# Fitting a nanobody to the Cat operon transcriptional regulator

A surface that mixes charged and nonpolar groups asks a partner to cover hydrocarbon while replacing the water it strips from polar atoms. A site spanning helices and loops of the Cat operon transcriptional regulator from Eubacteriales posed this problem for a nanobody.

Target sequence: MELKQLEYFRAIVDAGTISGAARDLHMTQPPLSYQIKMLEEELQVPLFLRGKKRITLTEAGKTLYEQAGNLLMLSDLAKREVIKSSQSAFVNISLKKICF

Starting nanobody: QVQLQESGGGLVQAGGSLRLSCAASGQTDSLNIMGWFRQAPGKEREFVALIHYIVDKTYYADSVQGRFTISRDNAETTVYLQMNSLKPEDTAVYYCAAAERGNARRPGDFDYWGQGTQVTVSS

All structures and binding outcomes here were computed, and none was measured. Each design modified the best one so far, the incumbent. Numbering runs sequentially along each chain, not by an antibody scheme.

## Design 1: L31Y + N103D

In the L31Y + N103D variant, the predicted hold on the target was far stronger. The starting nanobody could not be placed reliably, but now Tyr31 in CDR1 hydrogen-bonded through its backbone to target Arg54. Asp103 in CDR3 rested against target Asp14, their backbones hydrogen-bonded. Both changes were carried forward, their separate contributions unresolved.

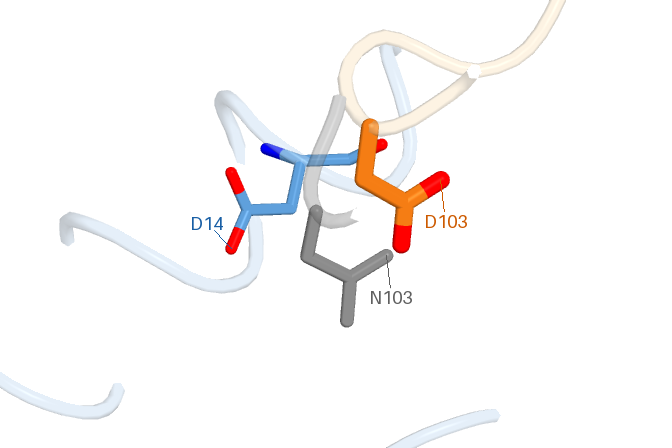
N103D beside target Asp14, with the old side chain gray, the new one orange and the target blue. Each close-up shows one of several predicted models, with close polar atoms joined by dashes; the text goes by what most predictions agree on, which may be fewer bonds.

## Design 2: I33A + Y53L

Against the incumbent, I33A + Y53L had the advantage in predicted binding, and both changes were kept. Binder position 33 had no lasting contact before or after, while Leu53 in CDR2 gave up the tyrosine's contact with target Arg54.

The benefit may have come from rearrangement elsewhere. Binder Asn32 replaced Thr28 and Glu76 as a partner of Arg54, and binder His52 engaged target Val13 and Asp14, although binder Ile54 lost a backbone hydrogen bond with target Leu57.

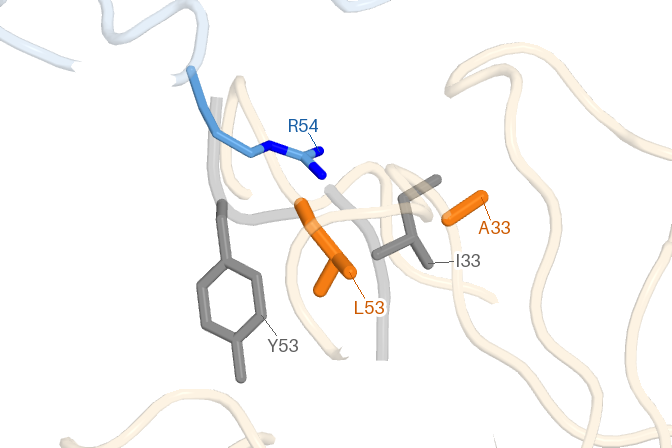
I33A + Y53L, shown with target Arg54.

## Design 3: H52R + D103V

With H52R + D103V, engagement was expected to be severely impaired. Binder His52 had lain against target Val13 and Tyr65 and hydrogen-bonded to Asp14 and Tyr65. Arginine kept Tyr65, lost Val13 and formed a salt bridge with Asp14, while valine removed a negative charge near Asp14. These seemingly reasonable contacts did not explain the loss.

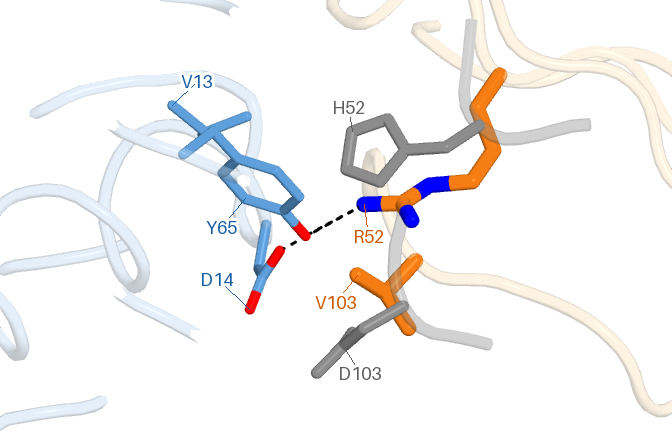
H52R + D103V with target Val13, Asp14 and Tyr65.

## Design 4: A99G

The A99G variant's modelled hold was essentially unchanged, and the incumbent stayed. Neither residue at this CDR3 position touched the target consistently, so the methyl group probably contributed little.

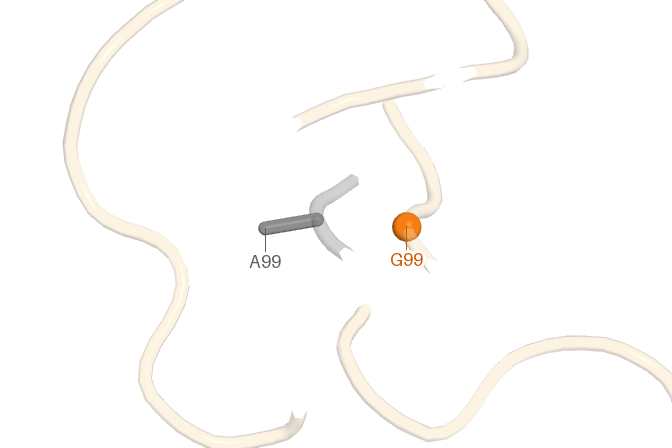
A99G, with no target residue near enough to draw.

## Design 5: D56H + R101Q

Against D56H + R101Q, the incumbent had a large predicted advantage. Binder Arg101 had formed a salt bridge with target Asp24, whereas glutamine offered a neutral hydrogen bond and contact with target Ala15. Binder position 56 also lost its glancing contact with target Lys62. The missing ion pair was a plausible cause, though it was not isolated.

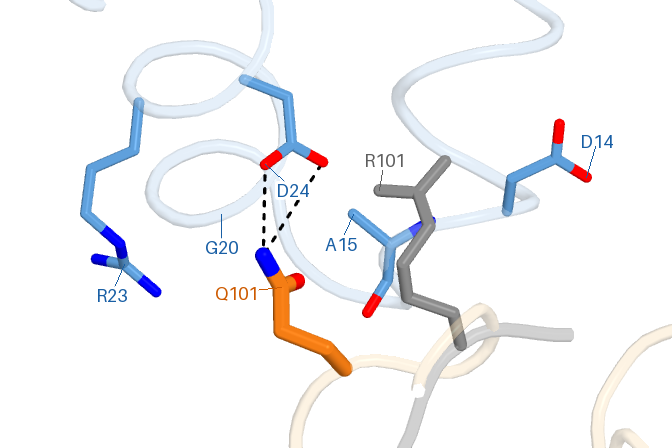
R101Q amid target residues including Ala15, Arg23 and Asp24.

## Design 6: D103G

With D103G, engagement was expected to be preserved, and the change was not adopted. Glycine hydrogen-bonded through its backbone to target Asp14 but lacked the aspartate's packing. Relief of repulsion between the two carboxylates may have offset that loss.

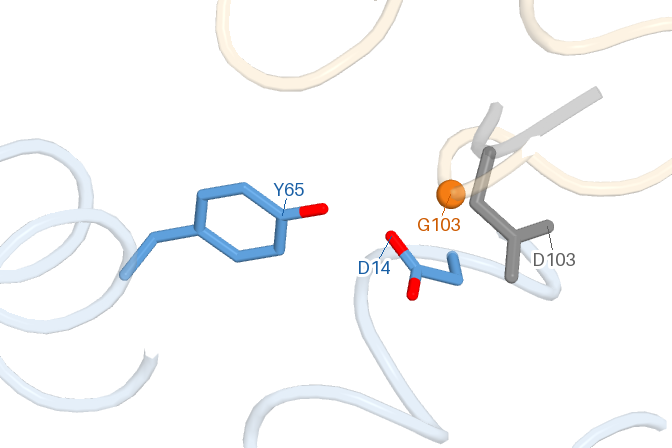
D103G with target Asp14 and Tyr65.

## Design 7: H52F

In the H52F variant, the computed hold was weaker. Phenylalanine lay against target Val13, Asp14 and Tyr65 but could not reproduce histidine's hydrogen bonds, and binder Asn32 lost its bond to target Arg54. Covering a carboxylate with a nonpolar ring may have carried a desolvation cost.

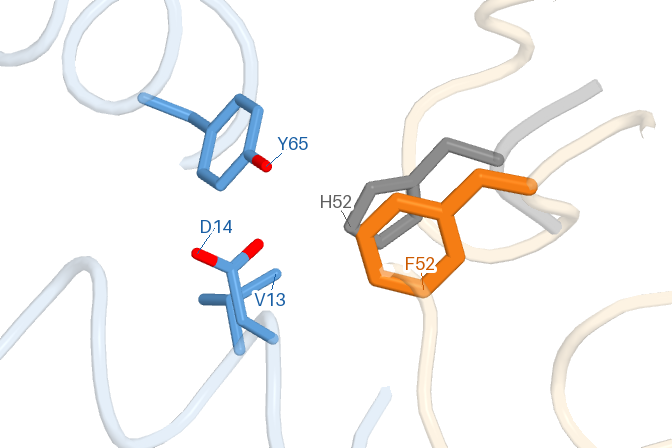
H52F beside target Val13, Asp14 and Tyr65.

## Design 8: Y31V + D56E

Y31V + D56E roughly tied with the incumbent in predicted binding and was set aside. Binder Val31 retained the backbone hydrogen bond to target Arg54. The longer Glu56 reached target Lys62 to form a salt bridge, yet the pair brought no net gain.

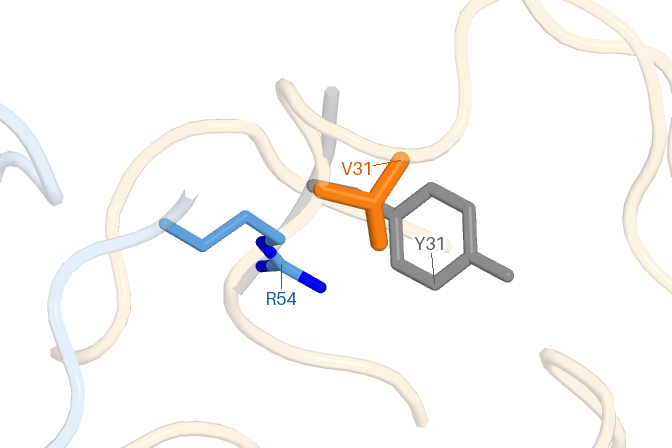
Y31V beside target Arg54.

## Design 9: Y31L

The reversion Y31L was expected to impair engagement. Leucine only grazed target Arg54, without the backbone hydrogen bond, and binder His52 lost its bond to target Tyr65. Since valine had kept the Arg54 bond, loop positioning seemed more important than aromaticity.

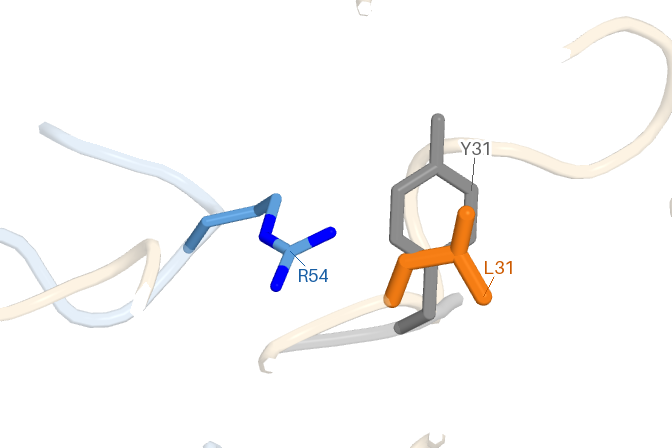
Y31L beside target Arg54.

## Design 10: G102L

The G102L variant's predicted hold was far weaker. Binder Gly102 had hydrogen-bonded backbone to backbone with target Asp14, and with leucine no dependable binding geometry emerged. Such a close approach probably left little room for bulk.

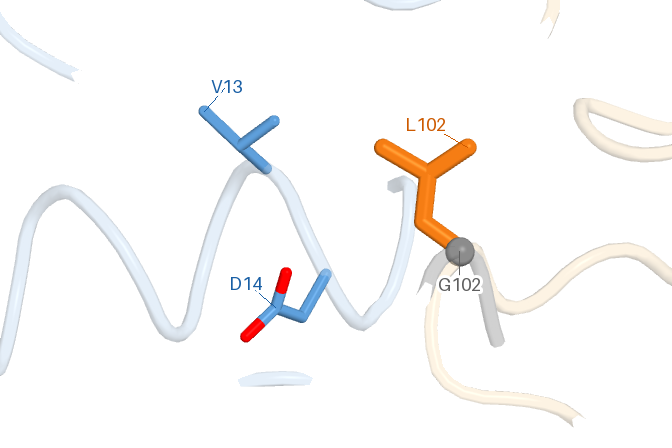
G102L with target Val13 and Asp14.

## Design 11: Y31L + H52N

Computed binding heavily favored the incumbent over Y31L + H52N. The variant could not be placed reliably, leaving the former contacts with target Arg54, Val13, Asp14 and Tyr65 uncertain. Leu31 alone had cost less, suggesting that asparagine added to the damage.

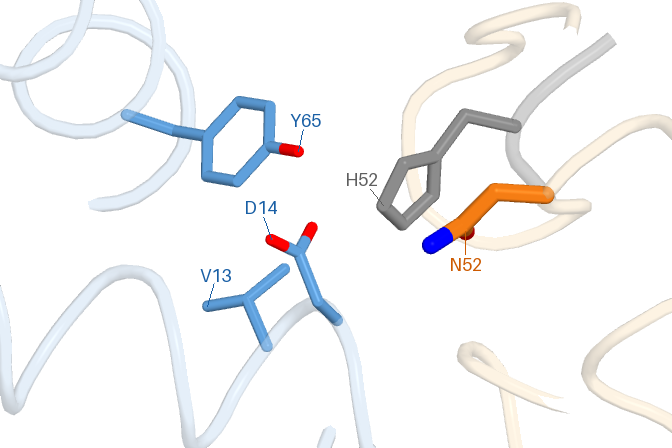
H52N with target Val13, Asp14 and Tyr65.

## Design 12: I54V + G102N

With I54V + G102N, engagement was predicted to suffer. Binder Val54 still covered target Val13, Ile55 and Leu57. Binder Asn102 kept the backbone bond with target Asp14 and added a hydrogen bond to the Val13 backbone, but binder His52 lost both those partners. The new side chain may have disturbed its neighbors, although valine could have shared the blame.

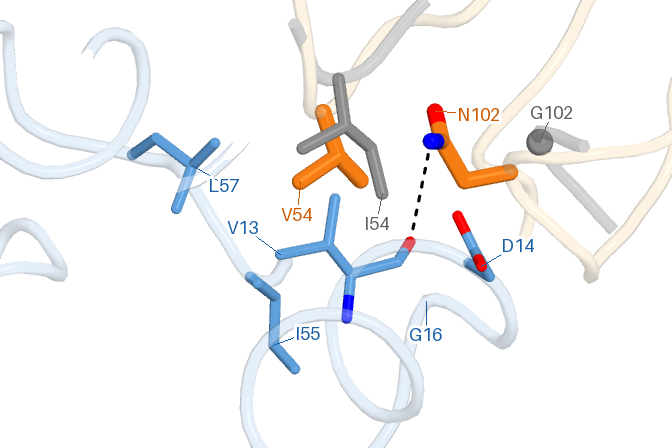
I54V + G102N with target Val13, Asp14, Gly16, Ile55 and Leu57.

## Design 13: N32Q + H52P

In the N32Q + H52P variant, the modelled hold was far weaker. Binder Asn32 had bonded to target Arg54, and His52 to target Asp14 and Tyr65, but their replacements gave no credible complex. Proline may have distorted CDR2, though its effect was not separated from glutamine's.

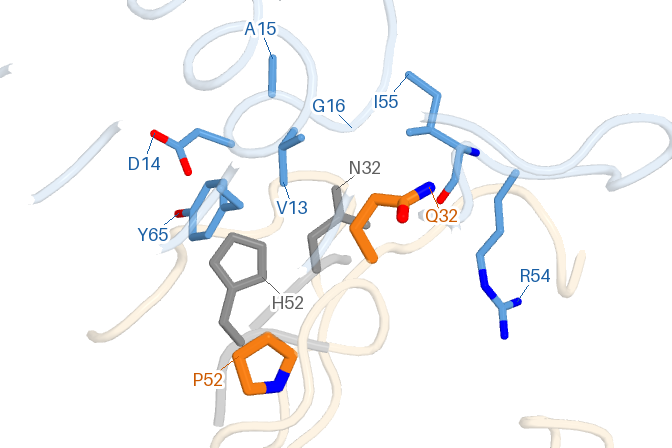
N32Q + H52P amid target residues including Asp14, Arg54 and Tyr65.

## Design 14: D29E + G102D

Against D29E + G102D, the incumbent led widely in predicted binding. Binder Asp29 had leaned on target Arg54 and Gly102 had bonded to target Asp14, whereas the variant found no convincing placement. Added bulk and negative charge near Asp14 offered one possible explanation.

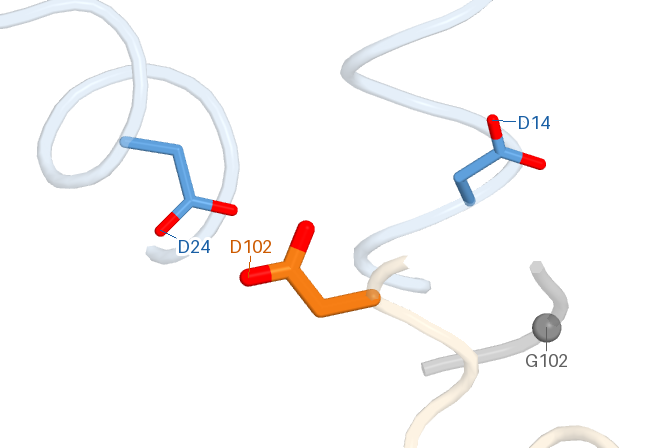
G102D laid onto the earlier design's pose, with target Asp14 and Asp24.

## Design 15: Y31D + H52A

With Y31D + H52A, engagement was expected to be preserved, and the incumbent remained. Binder Asp31 kept the backbone bond to target Arg54, while alanine surrendered histidine's contacts. New contacts from binder Asp29, Arg101 and Asp103 to target Lys53, Ala15 and Asp14, respectively, may have compensated.

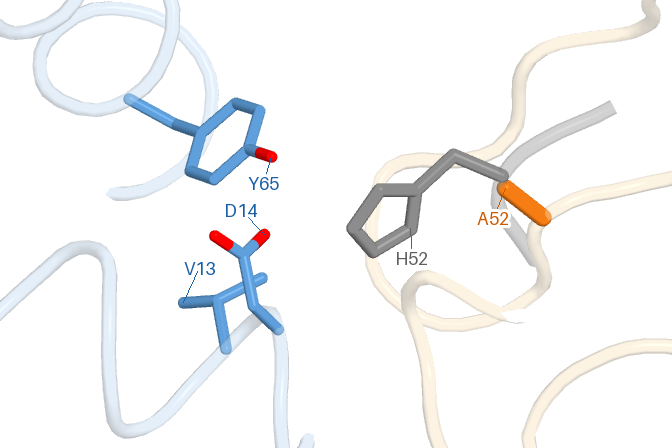
H52A with target Val13, Asp14 and Tyr65.

## Design 16: H52R

With H52R alone, the predicted hold was stronger, and this design became the incumbent. Unlike histidine, arginine made no persistent target contact, so the benefit appeared indirect. Target Arg54 lost binder Asn32 but regained the Thr28 backbone and a salt bridge with framework Glu76, while binder Asp29 settled against target Lys53. Design 3 differed only by D103V, which implicated valine in that earlier loss.

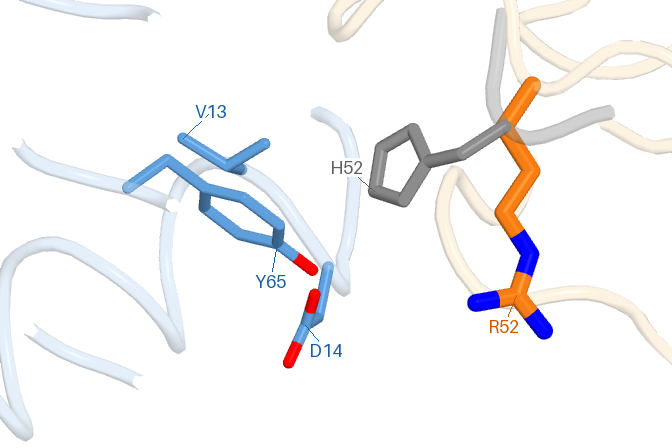
H52R with target Val13, Asp14 and Tyr65.

## Design 17: Y31L + D103V

Y31L + D103V fell far behind the new incumbent in computed binding. Binder Tyr31 and Asp103 had made backbone bonds to target Arg54 and Asp14, and without them no trustworthy arrangement emerged. Both replacements had already looked unfavorable in other backgrounds.

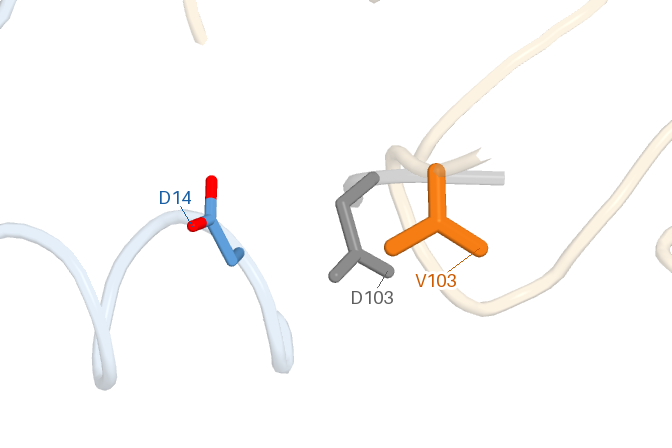
D103V beside target Asp14.

## Design 18: K57R + D103Y

With K57R + D103Y, engagement was expected to be greatly impaired. Binder Lys57 had paired with target Glu66, and Asp103 had rested on target Asp14, but the variant's position was unresolved. Because arginine conserved the charge, tyrosine's bulk was the more obvious suspect, though neither change was tested alone.

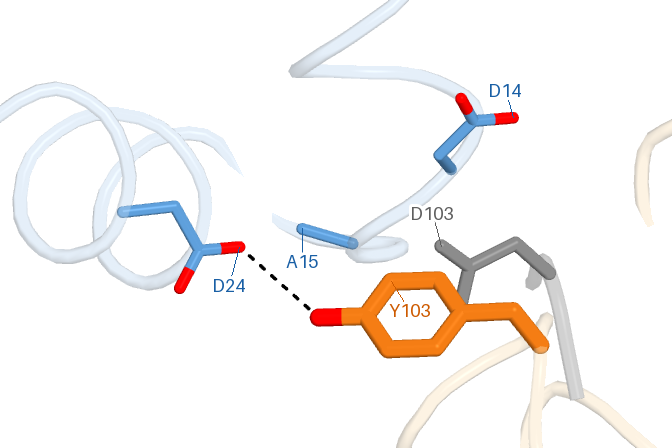
D103Y with target Asp14, Ala15 and Asp24.

## What the site asked of a binder

Design 16 was the best overall, carrying L31Y + I33A + H52R + Y53L + N103D. Its predicted binding far exceeded the starting nanobody's, and its interface was modelled with moderate confidence.

Final nanobody: QVQLQESGGGLVQAGGSLRLSCAASGQTDSYNAMGWFRQAPGKEREFVALIRLIVDKTYYADSVQGRFTISRDNAETTVYLQMNSLKPEDTAVYYCAAAERGDARRPGDFDYWGQGTQVTVSS

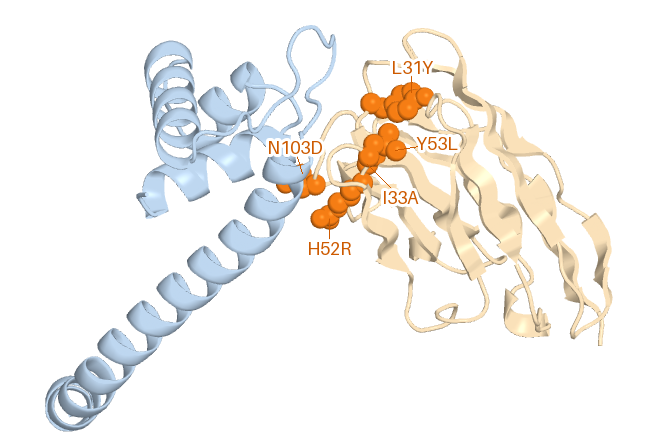
The final complex, with the target pale blue, the binder pale orange and side chains differing from the start as orange spheres.

The predictions favored a CDR3 whose backbone could approach target Asp14, with glycine at 102 and aspartate or glycine at 103, alongside Arg101 paired with target Asp24. In CDR2, nonpolar Ile54 covered target Val13, Ile55 and Leu57, Val55 met target Tyr65, and Lys57 complemented target Glu66. Binder Asp29 rested on target Lys53, while target Arg54 was held by the binder's acidic Glu76 and the backbones of Thr28 and Tyr31. Several of these contacts were never tested individually.

At binder position 52, the predictions preferred arginine, apparently for indirect reasons, and disfavored phenylalanine. They also disfavored leucine at 31 or 102 and valine at 103. Paired changes cautioned, less directly, against other side chains at 102, tyrosine at 103, asparagine or proline at 52, and losing the charge at 101. Overall, they seemed to reward keeping the loop backbones in place more than adding side-chain contacts.